# Antibody Fv mutants against pilin

The target is a pilin from Gammaproteobacteria.

Target sequence: MQRAHAEVAAYKSAVEEYLSKGQTSITNTELGYTPSNVTATAGGDIASFIADGSGSLEVTMGGNASPLVSGARITVLRSAEGVWSCDVDESGAASWRDSYMPAGCF

Starting Fv, numbered sequentially along each chain (H: heavy, L: light; target residues take no prefix): VH: QVQLQQSGPRLVRPSQTLSLTCAISGDSVSSSRVAWSWIRQSPSRGLEWLGRTLYTELWVNDYAVSVKSRITVNPDTSRNQFTLQLNSVTPEDTALYYCARYNKKYDPGRRIQSYYWGQGTLVTVSS VL: QSALTQPASVSGSPGQSITISCTGTSSDVGKLKLVNWYQQHPDKAPKVLLYEDSRRPSGVSSRFSGSKSGNTASLTISGLQAEDQADYHCSSLASPSQTVFGGGTKLTVL

The two are predicted to dock like this:
């Protein structure tokens, strides 16, 4: 969980650069995103942003991730004011424990 | 057993600030994986989520787009409560206001990811 | 305007089954996420009836069941009883940080 969160969070600066130019449609290619060995293959772009600059980056645990967390989703969110936060949807994971939570995620 | 107790004025004049308090017992306002929320209900709009505060190592606030220019939700750890402030009210803000606890804590076999609601406070905005 | 569409009212006789729908209003295909159903009796706060699309809390009758297909969630009440007469609200996550509610459905037991 921690590694996948850190990997997704590393794309924040690329998002900020595109948003500063007024671009909200950001592809995986433009972002330079490649799935890691602990995330599932993306079915589409991980970025989703709207005109006010709010939006998110989302990944799903998979690949070589532990079966205990596989299927959990990590979403790194941006407010319109530029504040970043993190949410975990553990509903896809088989045997979740809150000790699996990345630091600073909800 | 978690309990939510609401307090605040029931009549507010247009252009003033609506302020409500939700006191918490049986949990902490800084409890991990819990969001402290305000939801209102009116005959014309039904249930409407307004915003929340939560603690993850810092305080995070999220607000509905429809009210985000006027709303503030504040935690108070010393009193174990959280407040709603809604500025510049109009008669359209007349509603039954609920505070609510949204639980994401994992409880094997029993986790209920849902709102637990306070008793509600009917606030009338009128001259 | 509610972000989720529910019928304003439904009715049924004791012993019948009824279904209440909850449909997203976005034109783009976004799945309803973590759909909850809340039961609200007159002058009472809402209380969770179903969560995570179809799960029942302890103490909720198995007569209440939930399903979700595409952008529509459904609450089914089998074996209607007089005490089921209430308002029913669906909710979904509009984003990881925001909840949206349906307009509510008044169930009348005839």

Every structure here is modeled, and every statement about binding is a prediction drawn from those models, not a measurement.

## Mutant 1: H:Lys104Leu

With H:Lys104Leu, the Fv is predicted to bind far more loosely than the start. In CDR-H3, the lysine forms a salt bridge with Asp87, hydrogen-bonds to the backbone of Val88 and Phe106, and lies against Phe106. Leucine offers neither the charge nor a side-chain hydrogen-bond donor, which probably explains why the mutant has no reliable docked position. The start remains the working design.

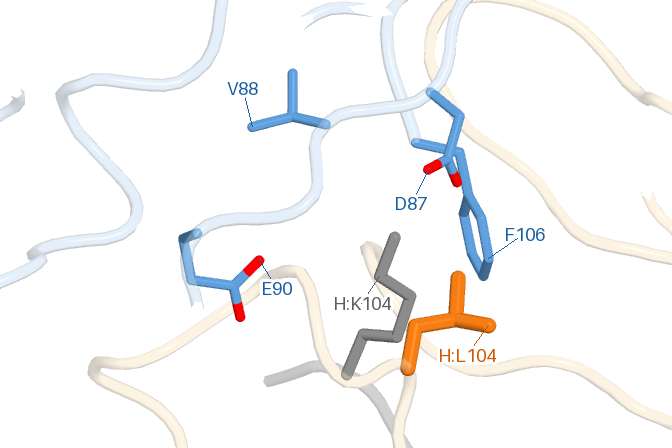
H:Lys104Leu overlaid on the earlier pose, with the old side chain gray, the new one orange, and target Asp87, Val88, Glu90 and Phe106 blue. Throughout, dashed lines are the polar contacts of just the one model drawn; the discussion ignores those that don't recur across predictions.

## Mutant 2: H:Leu54Lys and H:Thr56Met

Pairing H:Leu54Lys with H:Thr56Met gives a predicted affinity loss. In CDR-H2, H:Leu54 rests on Phe106, while H:Thr56 fits against Gly104, Cys105 and Phe106. The mutant cannot be placed with confidence. A charge beside the aromatic ring or a longer side chain in a snug spot could be responsible, but the pair does not separate them. Neither change is kept.

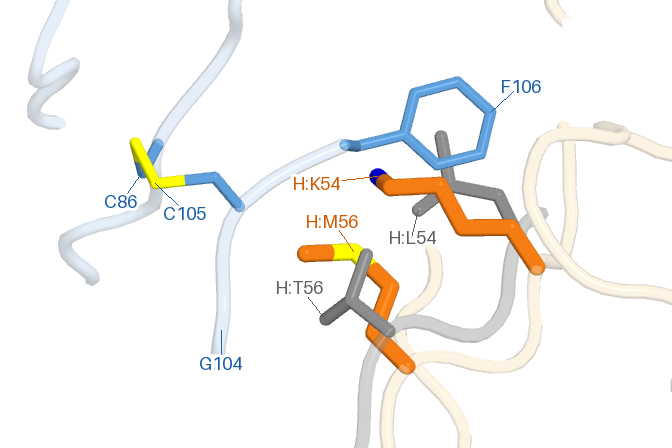
H:Leu54Lys and H:Thr56Met near target Gly104, Cys105 and Phe106.

## Mutant 3: L:Pro96Tyr

When L:Pro96Tyr goes into the binder, predicted affinity falls. This CDR-L3 proline sits against the strand residues Thr75, Leu77 and Asp87, and the tyrosine version yields no trustworthy complex. The small, rigid ring may both fit this surface and shape the loop. Proline stays.

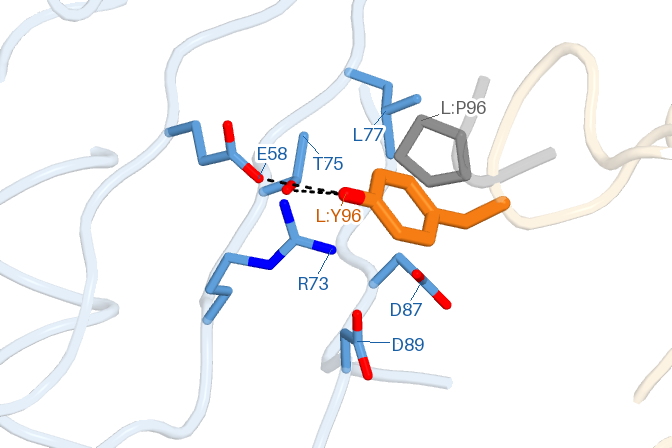
L:Pro96Tyr with target Thr75, Leu77 and Asp87.

## Mutant 4: L:Lys33Arg

L:Lys33Arg in CDR-L1 is predicted to favor binding. The lysine sits near the like-charged Arg73 with no compensating partner. Arginine still has that positive neighbor, but packs against it and forms a salt bridge with Glu58. Its longer reach and flat guanidinium group plausibly allow both. This mutant becomes the working design.

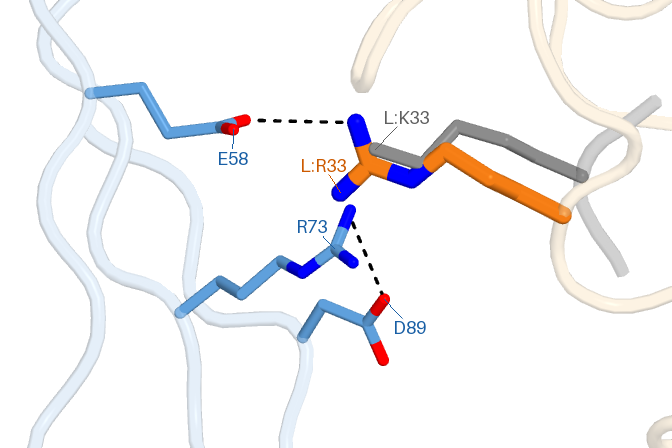
L:Lys33Arg with target Glu58, Arg73 and Asp89.

## Mutant 5: L:Pro96His

With L:Pro96His, modeled binding is looser than in the working design. The proline's contacts with Thr75, Leu77 and Asp87 give way to histidine lying against Gly55, suggesting a shifted binding position. As with tyrosine, a larger ring seems a poor substitute, and the change is dropped.

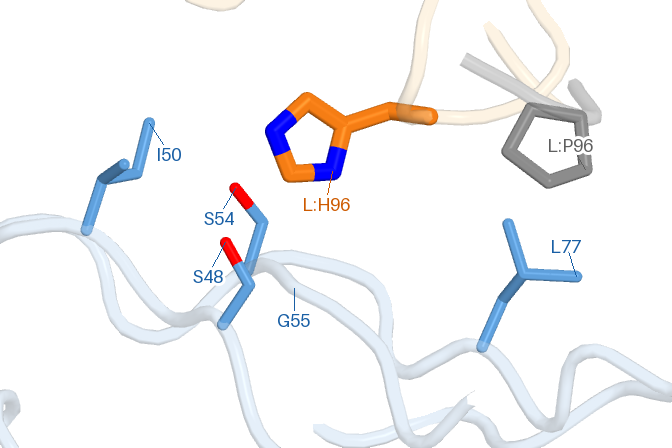
L:Pro96His, with the earlier binder overlaid on the new pose, near target Gly55 and Leu77.

## Mutant 6: H:Lys104Leu alongside L:Arg33

H:Lys104Leu, now on the updated working design, again gives a large predicted affinity loss. The lysine's bonds to Asp87 and the Val88 and Phe106 backbone are unavailable to leucine, and no dependable pose emerges. The light-chain improvement apparently cannot compensate, so lysine stays.

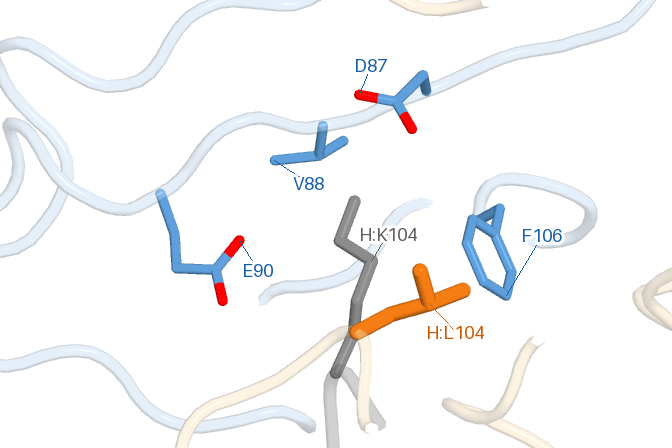
H:Lys104Leu overlaid on the earlier pose beside target Asp87, Val88 and Phe106.

## Mutant 7: H:Ala35Trp and H:Lys105His

When H:Ala35Trp and H:Lys105His go in together, predicted affinity falls sharply. H:Ala35 in CDR-H1 touches Phe106, while H:Lys105 in CDR-H3 only grazes Asp98. The mutant's placement is uncertain. Tryptophan may crowd Phe106, though losing the lysine could matter too. Both changes are discarded.

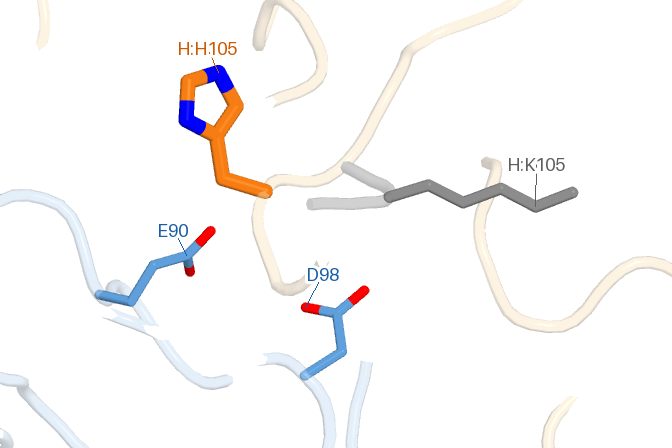
H:Lys105His overlaid on the earlier pose near target Glu90 and Asp98.

## Mutant 8: H:Tyr106Asn

H:Tyr106Asn in CDR-H3 has a roughly neutral predicted effect on binding. Packing against Trp96 disappears, but the residue's backbone still hydrogen-bonds to Asp98. Elsewhere, H:Arg33 loses its salt bridge to Glu90, H:Gln113 gains a hydrogen bond to that glutamate, and H:Arg52 pairs with Asp87 and touches Phe106. These gains and losses may cancel. The working design is unchanged.

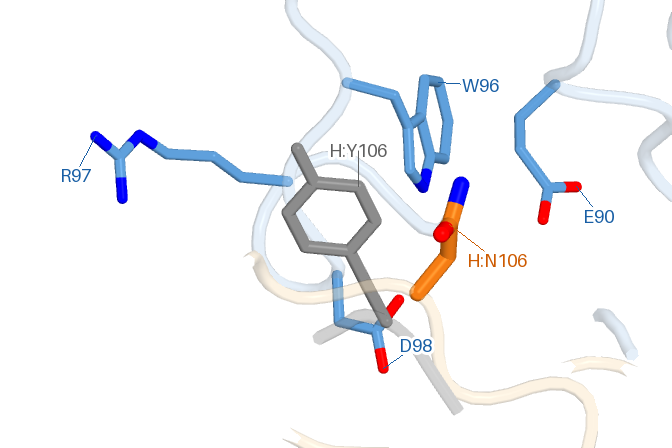
H:Tyr106Asn with target Glu90, Trp96 and Asp98.

## Mutant 9: H:Val60Thr

With H:Val60Thr, the Fv is expected to bind far more loosely. This CDR-H2 valine packs against Ser85, and the mutant finds no convincing pose. Threonine has nearly the same shape, so swapping a methyl for a hydroxyl may carry a cost in shedding water. Valine is retained.

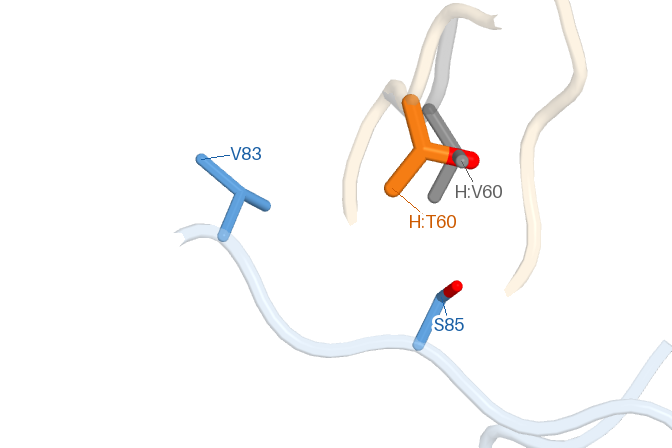
H:Val60Thr overlaid on the earlier pose beside target Val83 and Ser85.

## Mutant 10: H:Val60Ser

H:Val60Ser gives a large predicted affinity loss. The model is too uncertain to show what replaces the contact with Ser85. Both hydroxyl-bearing substitutes fare badly, suggesting a need for a nonpolar side chain, although that modest contact hardly explains the size of the losses. Valine again stays.

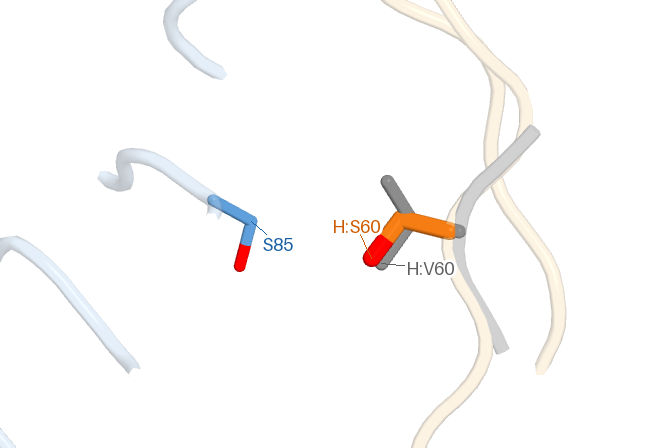
H:Val60Ser beside target Ser85.

## Mutant 11: H:Arg33Lys and L:Arg33His

When H:Arg33Lys and L:Arg33His are combined, computed affinity drops steeply. H:Arg33 in CDR-H1 forms salt bridges with Glu90 and Asp98 and leans on Met101, while L:Arg33 pairs with Glu58. No reliable complex results. Lysine may not span the acids as arginine does, and histidine is shorter and mostly neutral, but neither change is isolated. Both arginines remain.

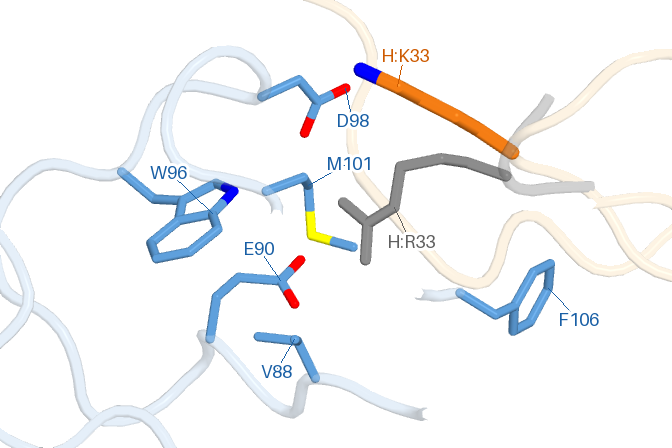
H:Arg33Lys overlaid on the earlier pose among target Glu90, Asp98 and Met101.

## Mutant 12: H:Glu57Asp and L:Leu34His

Together, H:Glu57Asp in CDR-H2 and L:Leu34His in CDR-L1 favor binding in the model. The heavy-chain acid touches Gly104 at either length. L:Leu34 merely brushes Asp89 and Ser91, whereas histidine hydrogen-bonds to both and packs against Asp89. H:Gln113 also gains a hydrogen bond to Glu90. Matching a polar patch with a polar ring is a plausible reason, though neither change is tested alone. Both enter the working design.

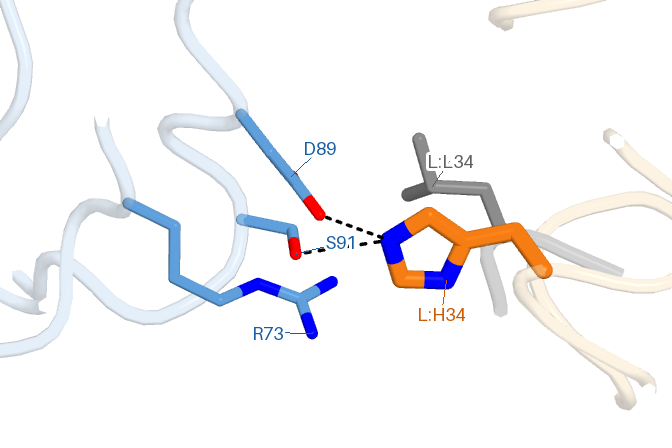
L:Leu34His with target Arg73, Asp89 and Ser91.

## Mutant 13: H:Tyr106Arg

With H:Tyr106Arg, predicted binding is tighter. Arginine preserves the Trp96 packing and the backbone hydrogen bond to Asp98, and adds packing and a salt bridge with Glu90, which H:Arg111 stops pairing with. Neighboring H:Asp107 gains contact with Arg97 and hydrogen bonds with Asp98. Unlike asparagine, arginine seems long enough to cover the tryptophan while bringing a charge to the acid. The change is carried forward.

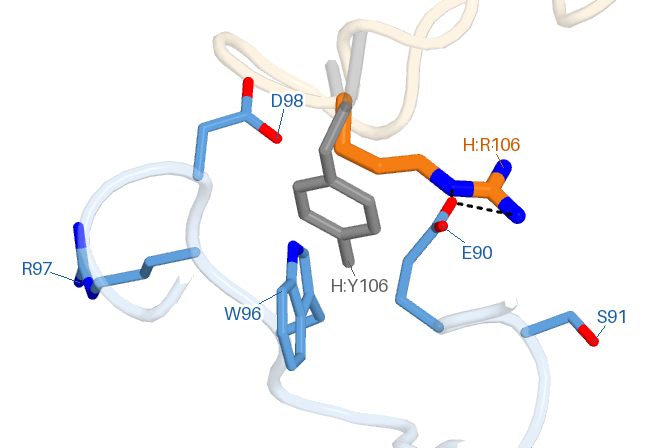
H:Tyr106Arg with target Glu90, Trp96, Arg97 and Asp98.

## Mutant 14: H:Lys105Thr

H:Lys105Thr gives a large loss in computed affinity. Either residue only skims Asp98, so direct contacts do not explain it. However, H:Arg33 loses its bonds to Glu90 and the Val88 backbone, and H:Asp107 comes away from Arg97. The lysine may help hold the surrounding loops in position, and it is kept.

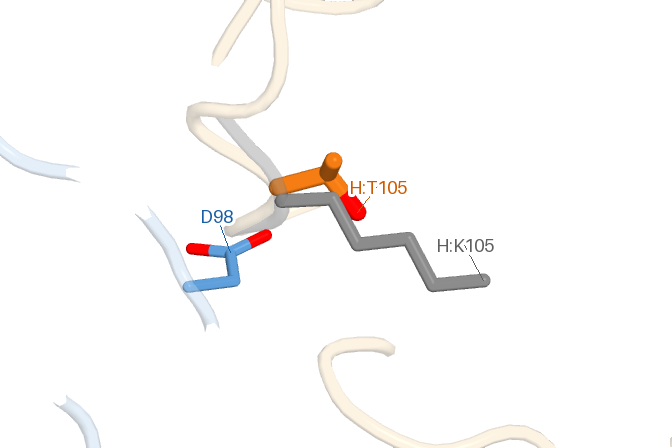
H:Lys105Thr near target Asp98.

## Mutant 15: L:Ser97Arg

When L:Ser97Arg goes into CDR-L3, predicted affinity falls sharply. Serine scarcely reaches Leu77, while arginine presses against Leu77 and Asp87 and hydrogen-bonds to Ser85. CDR-L1 also gains some packing. Yet L:Pro96 loses Thr75 and Asp87, and H:Arg33 loses its bond to the Val88 backbone. The new contacts appear to displace more valuable ones, and serine stays.

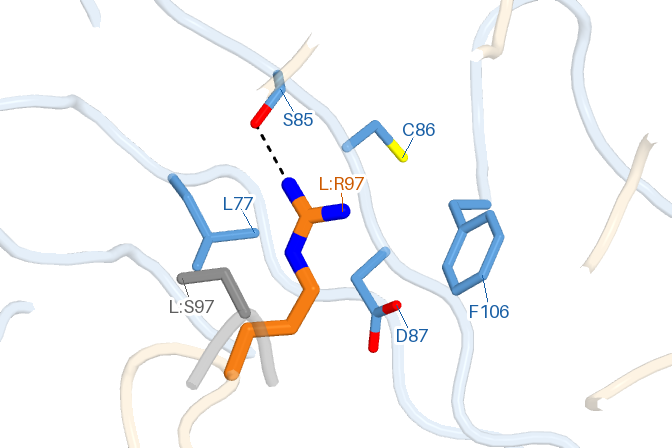
L:Ser97Arg with target Leu77, Ser85 and Asp87.

## Mutant 16: H:Leu54Trp

H:Leu54Trp in CDR-H2 is predicted to disfavor binding strongly. Tryptophan keeps the contact with Phe106 and reaches Ser85, but H:Thr56 leaves Phe106 and L:His34 no longer packs against Asp89. The bulky ring may wedge the surfaces out of their fit. Leucine is retained.

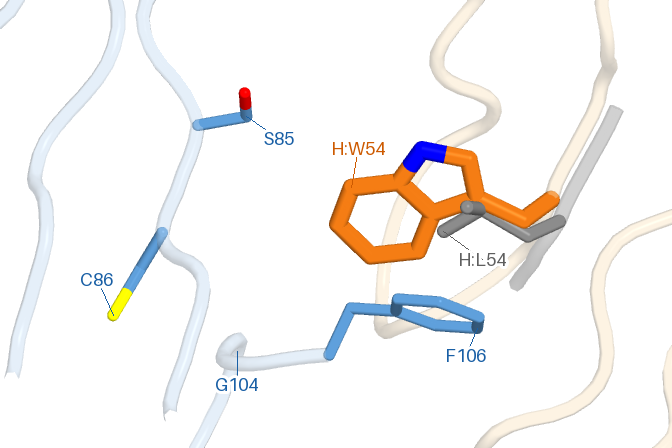
H:Leu54Trp with target Ser85, Gly104 and Phe106.

## Mutant 17: H:Asp57Leu and L:Ser97Trp

With H:Asp57Leu and L:Ser97Trp, modeled binding is far looser. Leucine touches Gly104 as aspartate does, and tryptophan settles against Leu77, but L:Pro96 again loses Thr75 and Asp87. The resemblance to L:Ser97Arg suggests crowding beside the proline, though removing the heavy-chain acid may contribute. Neither change is kept.

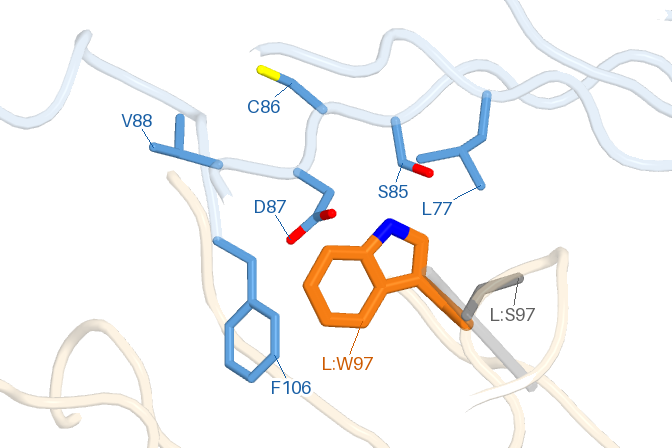
L:Ser97Trp with target Leu77, Ser85 and Asp87.

## The resulting design

The best design is mutant 13, carrying H:Glu57Asp, H:Tyr106Arg, L:Lys33Arg and L:Leu34His. It is predicted to bind far better than the start, with a confidently modeled interface.

Final sequence: VH: QVQLQQSGPRLVRPSQTLSLTCAISGDSVSSSRVAWSWIRQSPSRGLEWLGRTLYTDLWVNDYAVSVKSRITVNPDTSRNQFTLQLNSVTPEDTALYYCARYNKKRDPGRRIQSYYWGQGTLVTVSS VL: QSALTQPASVSGSPGQSITISCTGTSSDVGKLRHVNWYQQHPDKAPKVLLYEDSRRPSGVSSRFSGSKSGNTASLTISGLQAEDQADYHCSSLASPSQTVFGGGTKLTVL

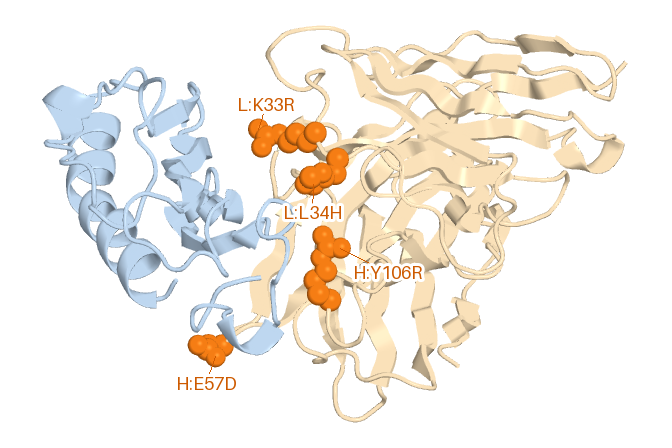
The final complex, with the target pale blue, the binder pale orange, and side chains that differ from the start as orange spheres.

## What this pilin wants from a binder

The predictions favor long, positive side chains facing the target's acids: H:Lys104 at Asp87 and the nearby backbone, H:Arg33 at Glu90 and Asp98, H:Arg106 across Glu90 and Trp96, and L:Arg33 at Glu58. They also favor L:His34 hydrogen-bonding to Asp89 and Ser91, at least when paired with H:Asp57.

Elsewhere they favor compact residues: H:Ala35, H:Leu54 and H:Thr56 around Phe106, nonpolar H:Val60 at Ser85, and L:Pro96 on Thr75, Leu77 and Asp87, with small L:Ser97 beside it.

The models argue against adding bulk around Phe106 or at these CDR-L3 positions, putting a hydroxyl in place of H:Val60, and giving up H:Lys104 or even the lightly contacting H:Lys105. A larger side chain can gain contacts of its own and still lower predicted affinity when its neighbors lose theirs.